# Fitting a minibinder to the plant hydroxylase 2-ODD-C23.2

A tyrosine in a surface loop, surrounded by acidic and basic side chains, marks the site studied here on homoarginine-6-hydroxylase 2-ODD-C23.2 from Arabidopsis thaliana. The binder is a helical protein of 114 residues.

Target sequence: MVIYHRKVVFTYVRAKRFYHFLNIEMVTDFKSLLPVIDISPLLAKCDDFDMAEDAGVVEVVGKLDRACRDVGFFYVIGHGISDDLINKVKEMTHQFFELPYEEKLKIKITPTAGYRGYQRIGVNFTSGKQDMHEAIDCYREFKQGKHGDIGKVLEGPNQWPGNPQEYKDLMEKYIKLCTDLSRNILRGISLALGGSPYEFEGKMLRDPFWVMRIIGYPGVNQENVIGCGAHTDYGLLTLINQDDDKTALQVKNVDGDWIPAIPIPGSFICNIGDMLTILSNGVYQSTLHKVINNSPKYRVCVAFFYETNFEAEVEPLDIFKEKHPRKETSQVAKRVVYGQHLINKVLTTFANLVENS

Starting binder: DERVKRLIELAEELLKEAEELIKNGDLEEAIKAAEWLLLEVKYLIFLARMLMEQGDLEAARRLLQLATELINLAQEIVDLALKLNPDSEEAKRLLEEVKKLIDRLEQLLEEIKN

Predicted complex (target, then binder):
């Protein structure tokens, strides 16, 4: 009796559809397109203590190293998060943003809500330029008093939409999966830097704070509308889940050129942040990116930011100082207290929102 | 060498934190500490294997002995969690991980004898 493997055939068809959509025959390295990395070999072994020796893991680690040294952005496929869940997150977010303005204001961002909640279109600025988007800001919830006086600012629950019903349950499940996925990718990145798998899970990193921005970009009839101005991400790793049928994200490569991050259905776009740059002793550099909207259609982007522990004092890890000594700087890299920086950013952002309302 | 010292200090802190959490009845936080204890065990095993390859069997043995202490504590926390809530999926996952790590530790300790 021949064993029929419909799962293998289905996977092949989806992979072929991805590459056809990109109009690329092979994604191997850092040309004018972002790398596509199948991390399924990494995920199959990431809980095994001998993962570093697995041939599949070694291959993925090599691809992560090349991507992080070059552009700092890559697509992740084979991540194990179902297409159904990824699409429901976007569908329910579309439903919320389609509600009347007064309904969205019921979860408006306020200081008493811990600076969590909805922001209307046009109140955000990046580098002095207006960002044409609306958003829901969410942060990891924590017990009252856990992070002292500094953390008091962000105490309290996230303000989840009540419409659609089940939005909260869906998003909390999604956050858990993104947290686990980010940790497993960081095990691969740790190996790429020459460490153990667990270098990003030390005392100050193993209980990560997270940030999530749920972003809606209104459709435009003009070209080159700024949806989000150029910036780098602050944390360790970002997972981007965006609508599949419009290209708006642009990434600055090592040659200084802006290249498009064309959506790949069922993938995440993944990039490194400023804290990873510090922790890696500068081996991996966080990447400038922006959102330029040219589409008449409404777009949703759900960005998950994997960070350090709230209280982390972030500095280069000793193992990476040893393996990758910094010749040019001779200087001690700047220490950063993550939670203080986050709170300062939150307060400054909110003050600007009030001013521009 | 300095990394080994820091790992021993961290493991001792984790042991104290977990024991205090159990003593105070914070079972959910104790389960989280168990997860972190097992993560430390994985790192100790990684370093012990490197030391074995370098021929420093005495240092490797000390790291594996520390890992055994951490596993035993983590297993106590997981066993208590399953006794109090047999349907805990997180505790079930940790129990499977404990079993795998115990088997690996026994294998490595046997390799040192040879």
């Amino acid at each position: 009796m021949v064993i029929y493997h419909r799962k293998v055939v289905f996977t092949y068809v989806r992979a072929k559809r991805f590459y056809h959509f990109l109009n690329i025959e092979m994604v191997t390295d850092f040309k004018s397109l972002l790398p596509v990395i199948d991390i399924s070999p990494l995920l199959a072994k990431c809980d095994d203590f001998d993962m570093a020796e697995d041939a599949g893991v070694v291959e993925v680690v090599g691809k992560l190293d090349r991507a992080c040294r070059d552009v700092g952005f890559f697509y992740v496929i084979g991540h194990g998060i179902s297409d159904d869940l990824i699409n429901k997150v976007k569908e329910m977010t579309h439903q919320f943003f389609e509600l009347p303005y007064e309904e969205k204001l019921k979860i408006k961002i306020t200081p008493t809500a811990g600076y969590r909640g909805y922001q209307r279109i046009g109140v955000n600025f990046t580098s002095g330029k207006q960002d044409m988007h609306e958003a829901i800001d969410c942060y990891r919830e924590f017990k009252q008093g856990k992070h002292g006086d500094i953390g008091k600012v962000l105490e309290g629950p996230n303000q989840w939409p009540g419409n659609p019903q089940e939005y909260k349950d869906l998003m909390e499940k999604y956050i858990k999966l993104c947290t686990d996925l980010s940790r497993n990718i960081l095990r691969g990145i740790s190996l790429a830097l020459g460490g153990s798998p667990y270098e990003f899970e030390g005392k100050m990193l193993r209980d990560p704070f997270w940030v999530m921005r749920i972003i809606g970009y209104p459709g435009v009839n003009q070209e080159n509308v700024i949806g989000c101005g150029a910036h780098t991400d602050y944390g360790l790793l970002t997972l981007i889940n965006q609508d599949d049928d419009k290209t708006a994200l642009q990434v600055k490569n090592v040659d200084g050129d802006w290249i498009p991050a064309i959506p790949i259905p069922g993938s995440f776009i993944c990039n490194i942040g400023d804290m990873l740059t510090i922790l890696s002793n500068g081996v991996y550099q966080s990447t400038l990116h922006k959102v330029i909207n040219n589409s008449p259609k409404y777009r949703v982007c759900v960005a998950f930011f994997y960070e350090t522990n709230f209280e982390a004092e972030v500095e280069p890890l000793d193992i990476f100082k040893e393996k990758h000594p910094r010749k040019e700087t001779s200087q001690v890299a700047k220490r950063v207290v993550y939670g203080q920086h986050l709170i300062n950013k939150v307060l400054t952002t909110f003050a600007n929102l009030v001013e521009n309302s | 060498d300095e990394r080994v010292k820091r790992l021993i200090e961290l493991a001792e802190e984790l042991l104290k934190e977990a024991e205090e959490l159990i003593k105070n009845g914070d079972l959910e936080e104790a389960i989280k500490a168990a997860e972190w204890l097992l993560l430390e065990v994985k790192y100790l095993i990684f370093l012990a294997r490197m030391l074995m390859e370098q021929g420093d069997l005495e240092a490797a043995r000390r790291l594996l002995q520390l890992a055994t202490e951490l596993i035993n504590l983590a297993q106590e926390i997981v066993d208590l969690a399953l006794k109090l809530n047999p349907d805990s999926e997180e505790a079930k996952r940790l129990l499977e991980e404990v079993k795998k790590l115990i088997d690996r530790l026994e294998q490595l300790l046997e390799e040192i004898k040879n």

Every structure and effect described here comes from computer prediction, not measurement. Each variant makes substitutions in the template, meaning the best binder so far. Residues belong to the binder unless marked as the target's.

## Variant 1

Problem: In helix 1, Glu13 forms a salt bridge with target Lys203, while Glu17 has no steady partner. Would Glu13 to Asp and Glu17 to Trp hurt predicted binding?

Solution: No, they likely have no real effect, and the template stays. The shorter Asp13 hardly reaches target Lys203, and Trp17 finds no partner. A new salt bridge between Glu40 and target Arg206 may offset the loss.

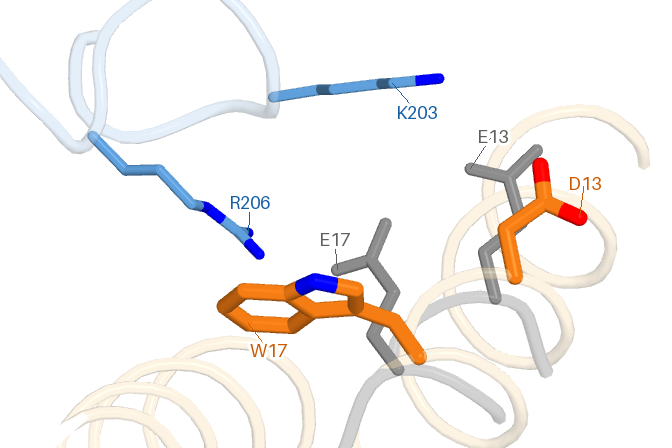
Glu13 to Asp and Glu17 to Trp near target Lys203 and Arg206, with old side chains gray, new ones orange and target residues blue. In every panel, a dashed line is a polar contact in that particular model; the text goes by what most predictions agree on, which may be fewer bonds.

## Variant 2

Problem: Leu10, in helix 1, rests against target Lys203. Where does Leu10 to Phe stand relative to the template?

Solution: Level with it in predicted binding, so it is not kept. The ring reaches target Arg206 as well as Lys203, but the extra contact brings no evident benefit.

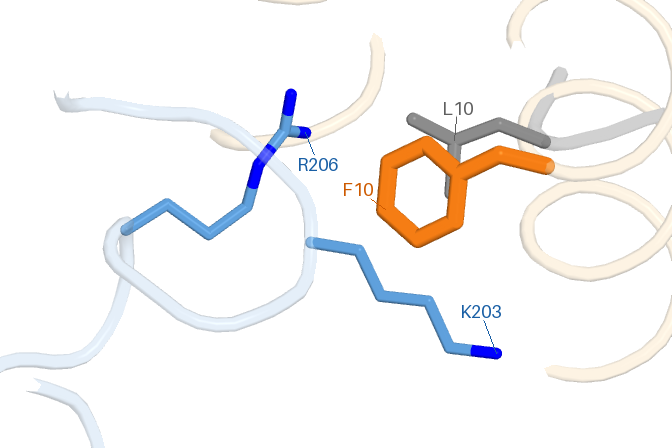
Leu10 to Phe beside target Lys203 and Arg206.

## Variant 3

Problem: Ala30, in helix 2, makes no lasting contact with the target. Would Ala30 to Leu make binding any different?

Solution: No, essentially no difference is predicted, and the template stands. Leu30 also stays clear of the target, which probably explains why its added bulk matters little.

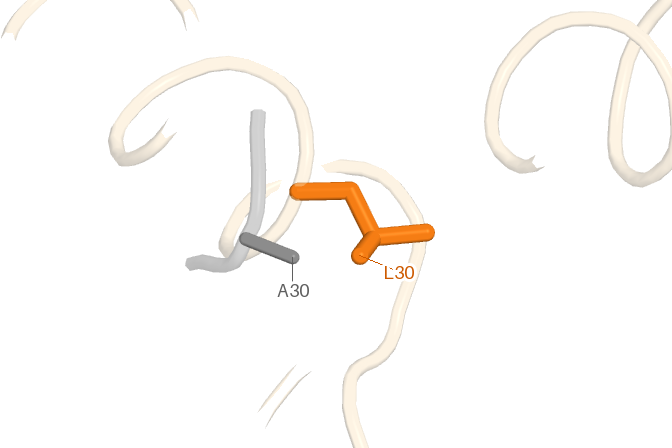
Ala30 to Leu, with no target residue near enough to draw.

## Variant 4

Problem: If the binder carried Leu10 to Trp, enlarging the side chain that meets target Lys203, would binding get stronger?

Solution: Yes, it is predicted to get slightly stronger, and this becomes the template. Trp10 has the same partner. Its broad indole may cover the lysine's hydrocarbon stem a little better than leucine or phenylalanine does.

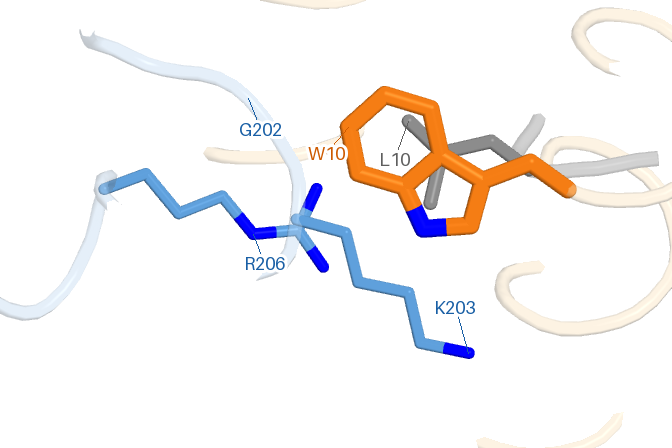
Leu10 to Trp near target Gly202, Lys203 and Arg206.

## Variant 5

Problem: Trp10 leans on target Lys203, while Ala33 and Leu47 in helix 2 have no steady target partners. How would a binder with Trp10 to Leu, Ala33 to Leu and Leu47 to Met fare?

Solution: Likely on par with the template, which is retained. None of the new side chains holds a target contact, and Glu13 loses its salt bridge. Arg6 trades target Asp318 for Glu322, which Arg3 also touches, so helix 1 may compensate by shifting its contacts.

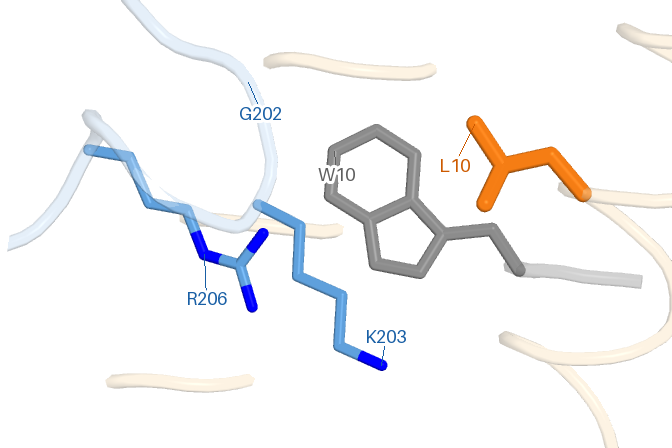
Trp10 to Leu near target Gly202, Lys203 and Arg206.

## Variant 6

Problem: Along helix 1, Arg3 touches target Ile319, Arg6 pairs with target Asp318, and Trp10 meets target Lys203. Are Arg3 to Leu, Arg6 to Tyr and Trp10 to Phe predicted to strengthen or weaken binding?

Solution: They are predicted to weaken it and are dropped. Phe10 keeps its partner, but Leu3 and Tyr6 disengage, and Tyr43 stops packing against target Glu199. Losing the Arg6 salt bridge is a plausible cause, though no substitution is isolated.

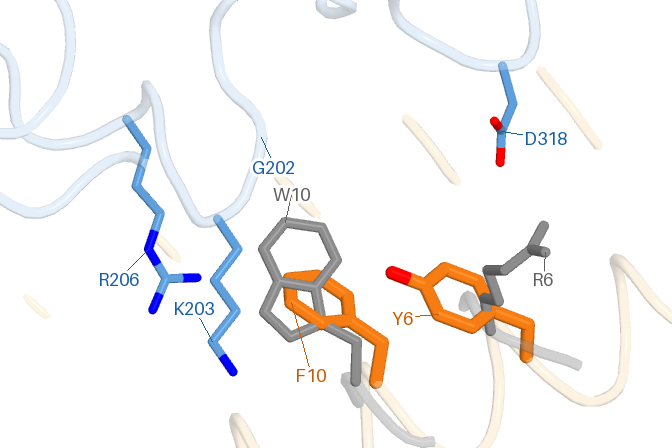
Trp10 to Phe and Arg6 to Tyr with target Gly202, Lys203, Arg206 and Asp318.

## Variant 7

Problem: In helix 2, Lys32 lies near the like charges of target Arg140 and Lys146, and Phe46 covers target Gly195, Ser196 and Pro197. Would Lys32 to Trp and Phe46 to Leu hurt binding?

Solution: Yes, they are predicted to hurt badly, and the template stays. The binder can no longer be placed reliably, so its contacts cannot be read. An aromatic face may suit this glycine and proline stretch, but the bulky Trp32 could also be responsible.

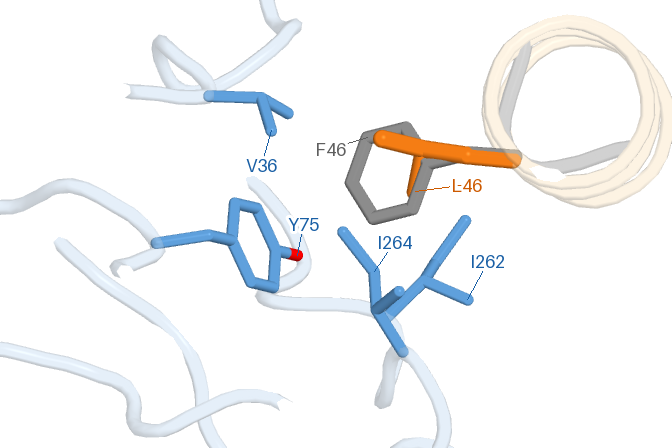
Phe46 to Leu, with the old binder overlaid on the new pose, near target Val36, Tyr75, Ile262 and Ile264.

## Variant 8

Problem: Arg3 contacts target Ile319, Trp10 contacts target Lys203, and Leu47 lacks a partner. Where does a variant with Arg3 to Ala, Trp10 to Ala and Leu47 to Tyr stand?

Solution: Far ahead in predicted binding, and it becomes the template. Neither alanine holds the target. Tyr47 lies against target Ser196, hydrogen bonding to its backbone and to target Glu199. A ring with a hydroxyl plausibly suits this polar loop better than leucine, although the gain belongs to all three substitutions together.

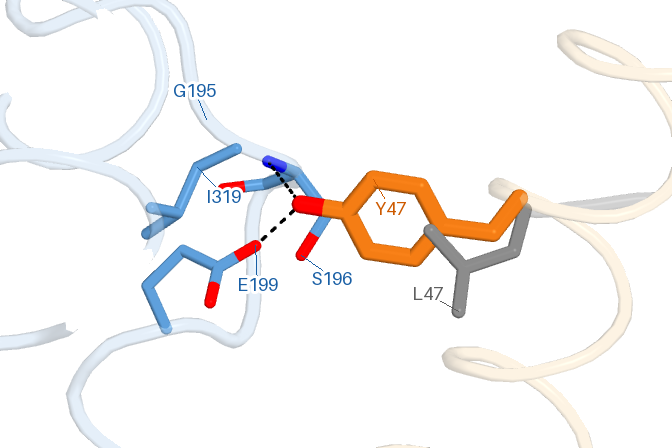
Leu47 to Tyr near target Gly195, Ser196, Glu199 and Ile319.

## Variant 9

Problem: Ala3 and Ala10 sit clear of the target, while Tyr47 bonds to target Ser196 and Glu199. Would Ala3 to Arg, Ala10 to Arg and Tyr47 to Ala change binding?

Solution: Yes, it is predicted to be far weaker, so the template remains. Arg3 only grazes target Ile319 and Glu322, and Arg10 and Ala47 find no partners. Glu13, Trp36 and Tyr43 each lose a contact too. Removing nearly all of the side chain at 47 may loosen the wider interface, but the arginines cannot be excluded.

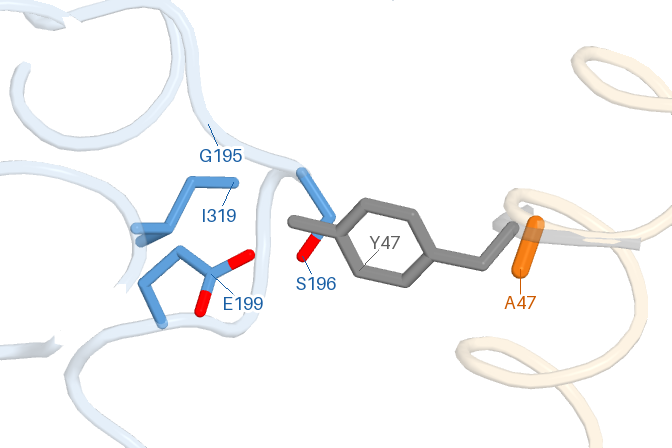
Tyr47 to Ala near target Gly195, Ser196, Glu199 and Ile319.

## Variant 10

Problem: Tyr43 touches target Ser196 and Tyr198 and hydrogen bonds to target Glu199, while Phe46 covers target Gly195 to Pro197. In helix 4, Lys100 brushes target Phe49 and Leu101 rests on it. Would Tyr43 to Leu, Phe46 to Asn, Lys100 to Ile and Leu101 to Trp strengthen binding?

Solution: No, predicted binding weakens greatly instead, and the variant is discarded. Leu43 and Asn46 still touch the loop, but the hydrogen bond from 43 and the cover over target Pro197 are gone. Trp101 keeps target Phe49, while Ile100 loses it. The two missing helix 2 rings are likely, though unproven, causes.

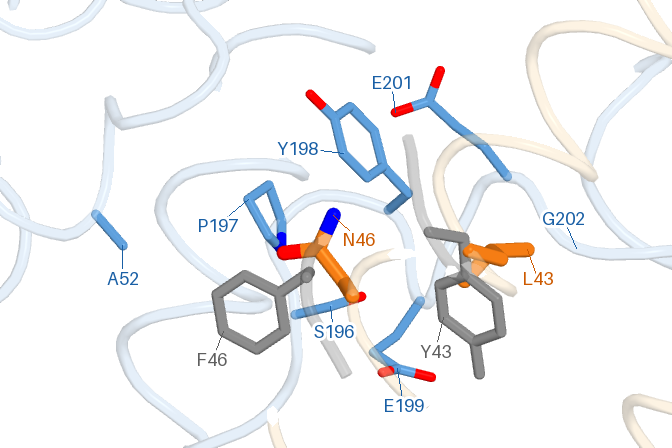
Tyr43 to Leu and Phe46 to Asn beside target Ser196, Pro197, Tyr198 and Glu199.

## Variant 11

Problem: Ala3 and Ala30 lack partners, Tyr47 bonds to target Ser196 and Glu199, and Leu101 meets target Phe49. How would the binder fare with Ala3 to Arg, Ala30 to Leu, Tyr47 to Glu and Leu101 to Ala?

Solution: Likely better than the template, which it replaces. Arg3 pairs with target Glu199 and touches target Ile319, perhaps offsetting the like charge that Glu47 brings near that glutamate. Leu30 stays clear. Ala101 still meets target Phe49, now joined by Lys42 and Ile45, so the smaller residue may let that ring settle against helix 2.

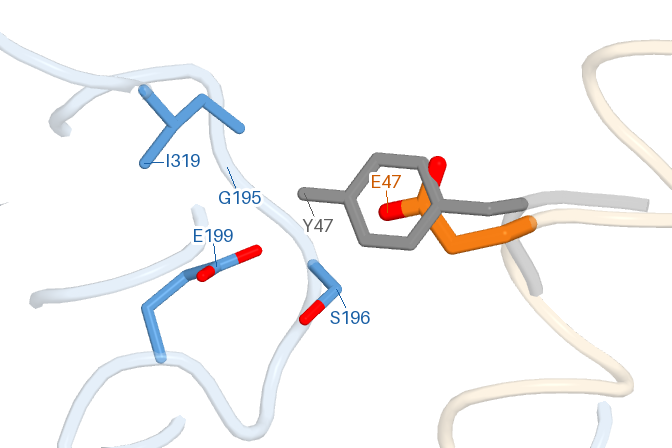
Tyr47 to Glu near target Gly195, Ser196, Glu199 and Ile319.

## Variant 12

Problem: Glu47 sits close to the likewise negative target Glu199. Is Glu47 to Tyr predicted to strengthen or weaken binding?

Solution: Neither; predicted binding stays about the same, and Glu47 remains. Tyr47 touches target Ser196 and hydrogen bonds to target Glu199, but Arg3 leaves that glutamate for target Glu322. The two side chains may be alternative ways of satisfying one partner.

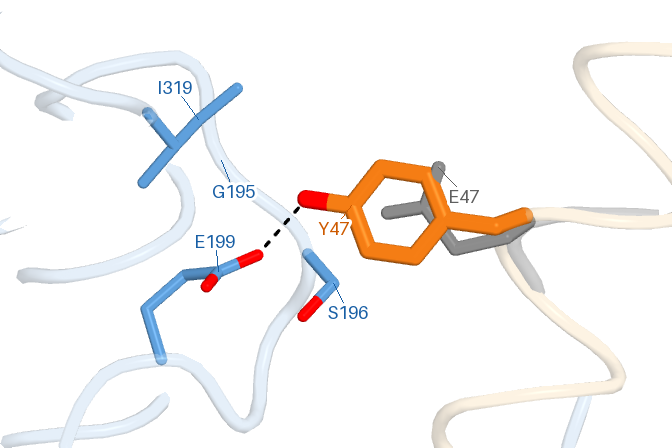
Glu47 to Tyr near target Gly195, Ser196, Glu199 and Ile319.

## Variant 13

Problem: Ala10 and helix 2's Glu40 have no steady partners, and Ile45 touches target Phe49. Would Ala10 to Arg, Glu40 to Asp and Ile45 to Phe hurt binding?

Solution: No, no real effect is expected, and the template holds. Arg10 hydrogen bonds to the backbone of target Tyr198 and Glu201 but nears the positive target Arg206, which Asp40 only skims. Phe45 keeps target Phe49. Glu17 gains a salt bridge while Arg3 and Arg6 each lose one, so the changes may cancel.

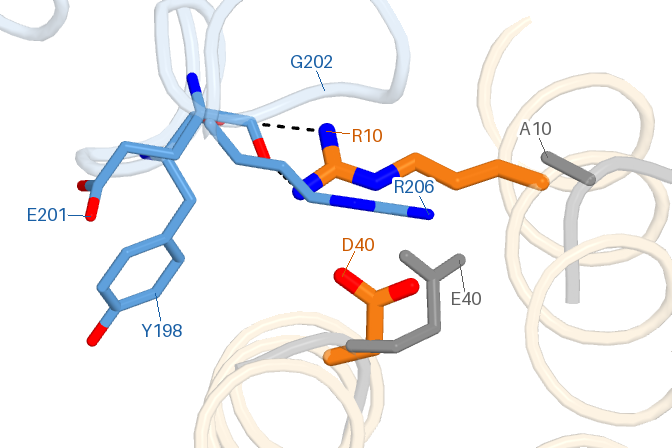
Ala10 to Arg and Glu40 to Asp with target Tyr198, Glu201, Gly202 and Arg206.

## Variant 14

Problem: Leu39, in helix 2, lies against target Tyr198 and Glu201, and Glu47 is near target Glu199. Where do Leu39 to Ile and Glu47 to Tyr put the binder?

Solution: Ahead in predicted binding, making this the template. Ile39 keeps both partners, and Tyr47 touches target Ser196 and hydrogen bonds to target Glu199. Arg3 moves to target Glu322, Glu29 pairs with target Lys143, and Lys42 escapes the like charge of target Arg187. Since Tyr47 alone changes little, Ile39 appears to matter, alone or with it, perhaps because its branching adjusts how the helix sits.

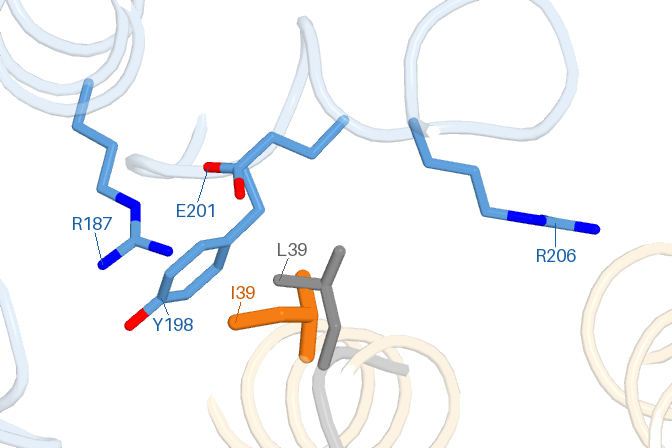
Leu39 to Ile among target Arg187, Tyr198, Glu201 and Arg206.

## Variant 15

Problem: Arg3 pairs with target Glu322, while Ala10 and Glu19, also in helix 1, are unengaged. Would Arg3 to Gln, Ala10 to Arg and Glu19 to Lys alter binding?

Solution: No, the prediction is essentially unchanged, as is the template. Gln3 grazes target Ile319, and Lys19 stays clear. Arg10 touches target Gly202 and bonds to the backbone of target Tyr198 and Glu201, near target Arg206. Those gains may be offset as Glu17 loses a salt bridge to that arginine and Tyr43 loses its hydrogen bond.

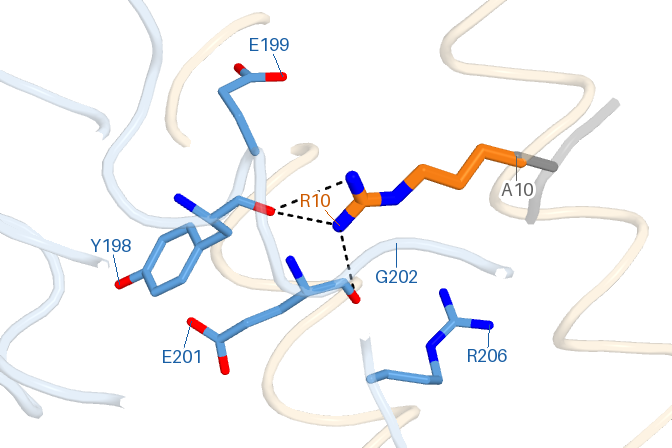
Ala10 to Arg near target Tyr198, Glu199, Glu201, Gly202 and Arg206.

## Variant 16

Problem: In helix 2, Glu35 and Glu40 lack steady partners, and Ile39 meets target Tyr198 and Glu201. With Glu35 to Asp, Ile39 to Leu and Glu40 to Asp, would binding get stronger?

Solution: No, it is predicted to weaken, and the template stays. Leu39 adds a contact with target Arg206, Asp40 forms a salt bridge with it, and Asp35 stays clear. However, Glu17 loses that arginine, and Arg6 loses its bridge to target Glu322. This fits a preference for isoleucine at 39, though the aspartates may contribute.

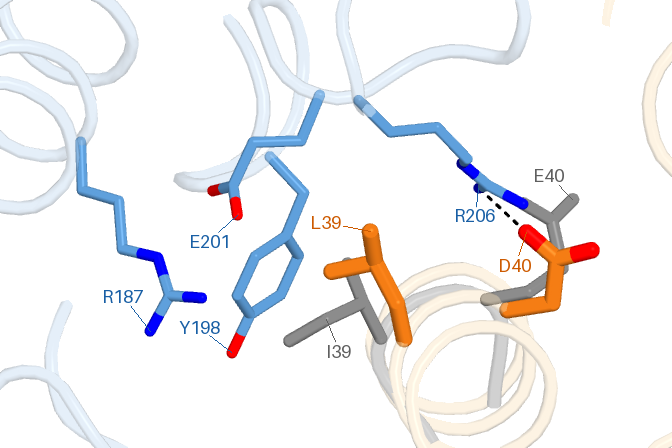
Ile39 to Leu and Glu40 to Asp among target Arg187, Tyr198, Glu201 and Arg206.

## What this target wants

The best design is variant 14, predicted to bind far better than the start. It carries Leu10 to Ala, Ala30 to Leu, Leu39 to Ile, Leu47 to Tyr and Leu101 to Ala.

Final binder: DERVKRLIEAAEELLKEAEELIKNGDLEELIKAAEWLLIEVKYLIFYARMLMEQGDLEAARRLLQLATELINLAQEIVDLALKLNPDSEEAKRLLEEVKKAIDRLEQLLEEIKN

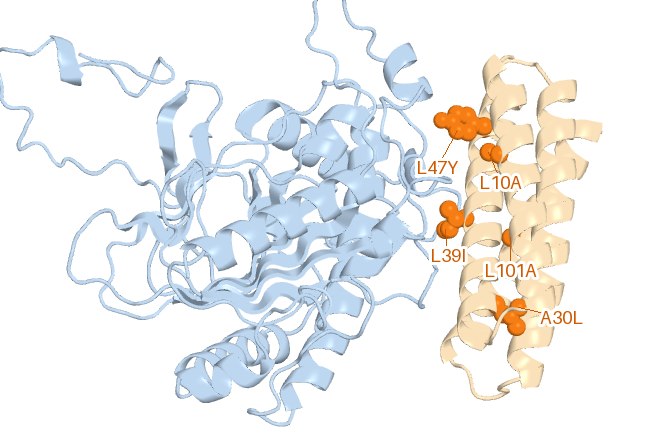
The final complex, with the target pale blue, the binder pale orange and side chains that differ from the start as orange spheres.

The predictions favor laying helix 2 along the target loop from Ser196 to Asp207. Trp36 covers target Arg206 and Asp207, Ile39 meets target Tyr198, and aromatic rings at 43 and 46 cover target Ser196 to Glu199. Tyrosine suits position 47, although glutamate matches it when Arg3 pairs with target Glu199. A small residue at 101 accompanies fuller packing around target Phe49.

At the rim, the favored design matches charges: Arg3 and Arg6 face the target's Asp318 and Glu322 patch, Glu13 and Glu17 face target Lys203 and Arg206, and Arg49 faces target Asp50 and Glu53. Position 10 can stay small, and position 30 matters little.

The predictions argue against combinations that strip the rings from 43 or 46, cut 47 down to alanine, or remove Arg3 and Arg6 together. A new contact deserves little credit until it is weighed against those it displaces.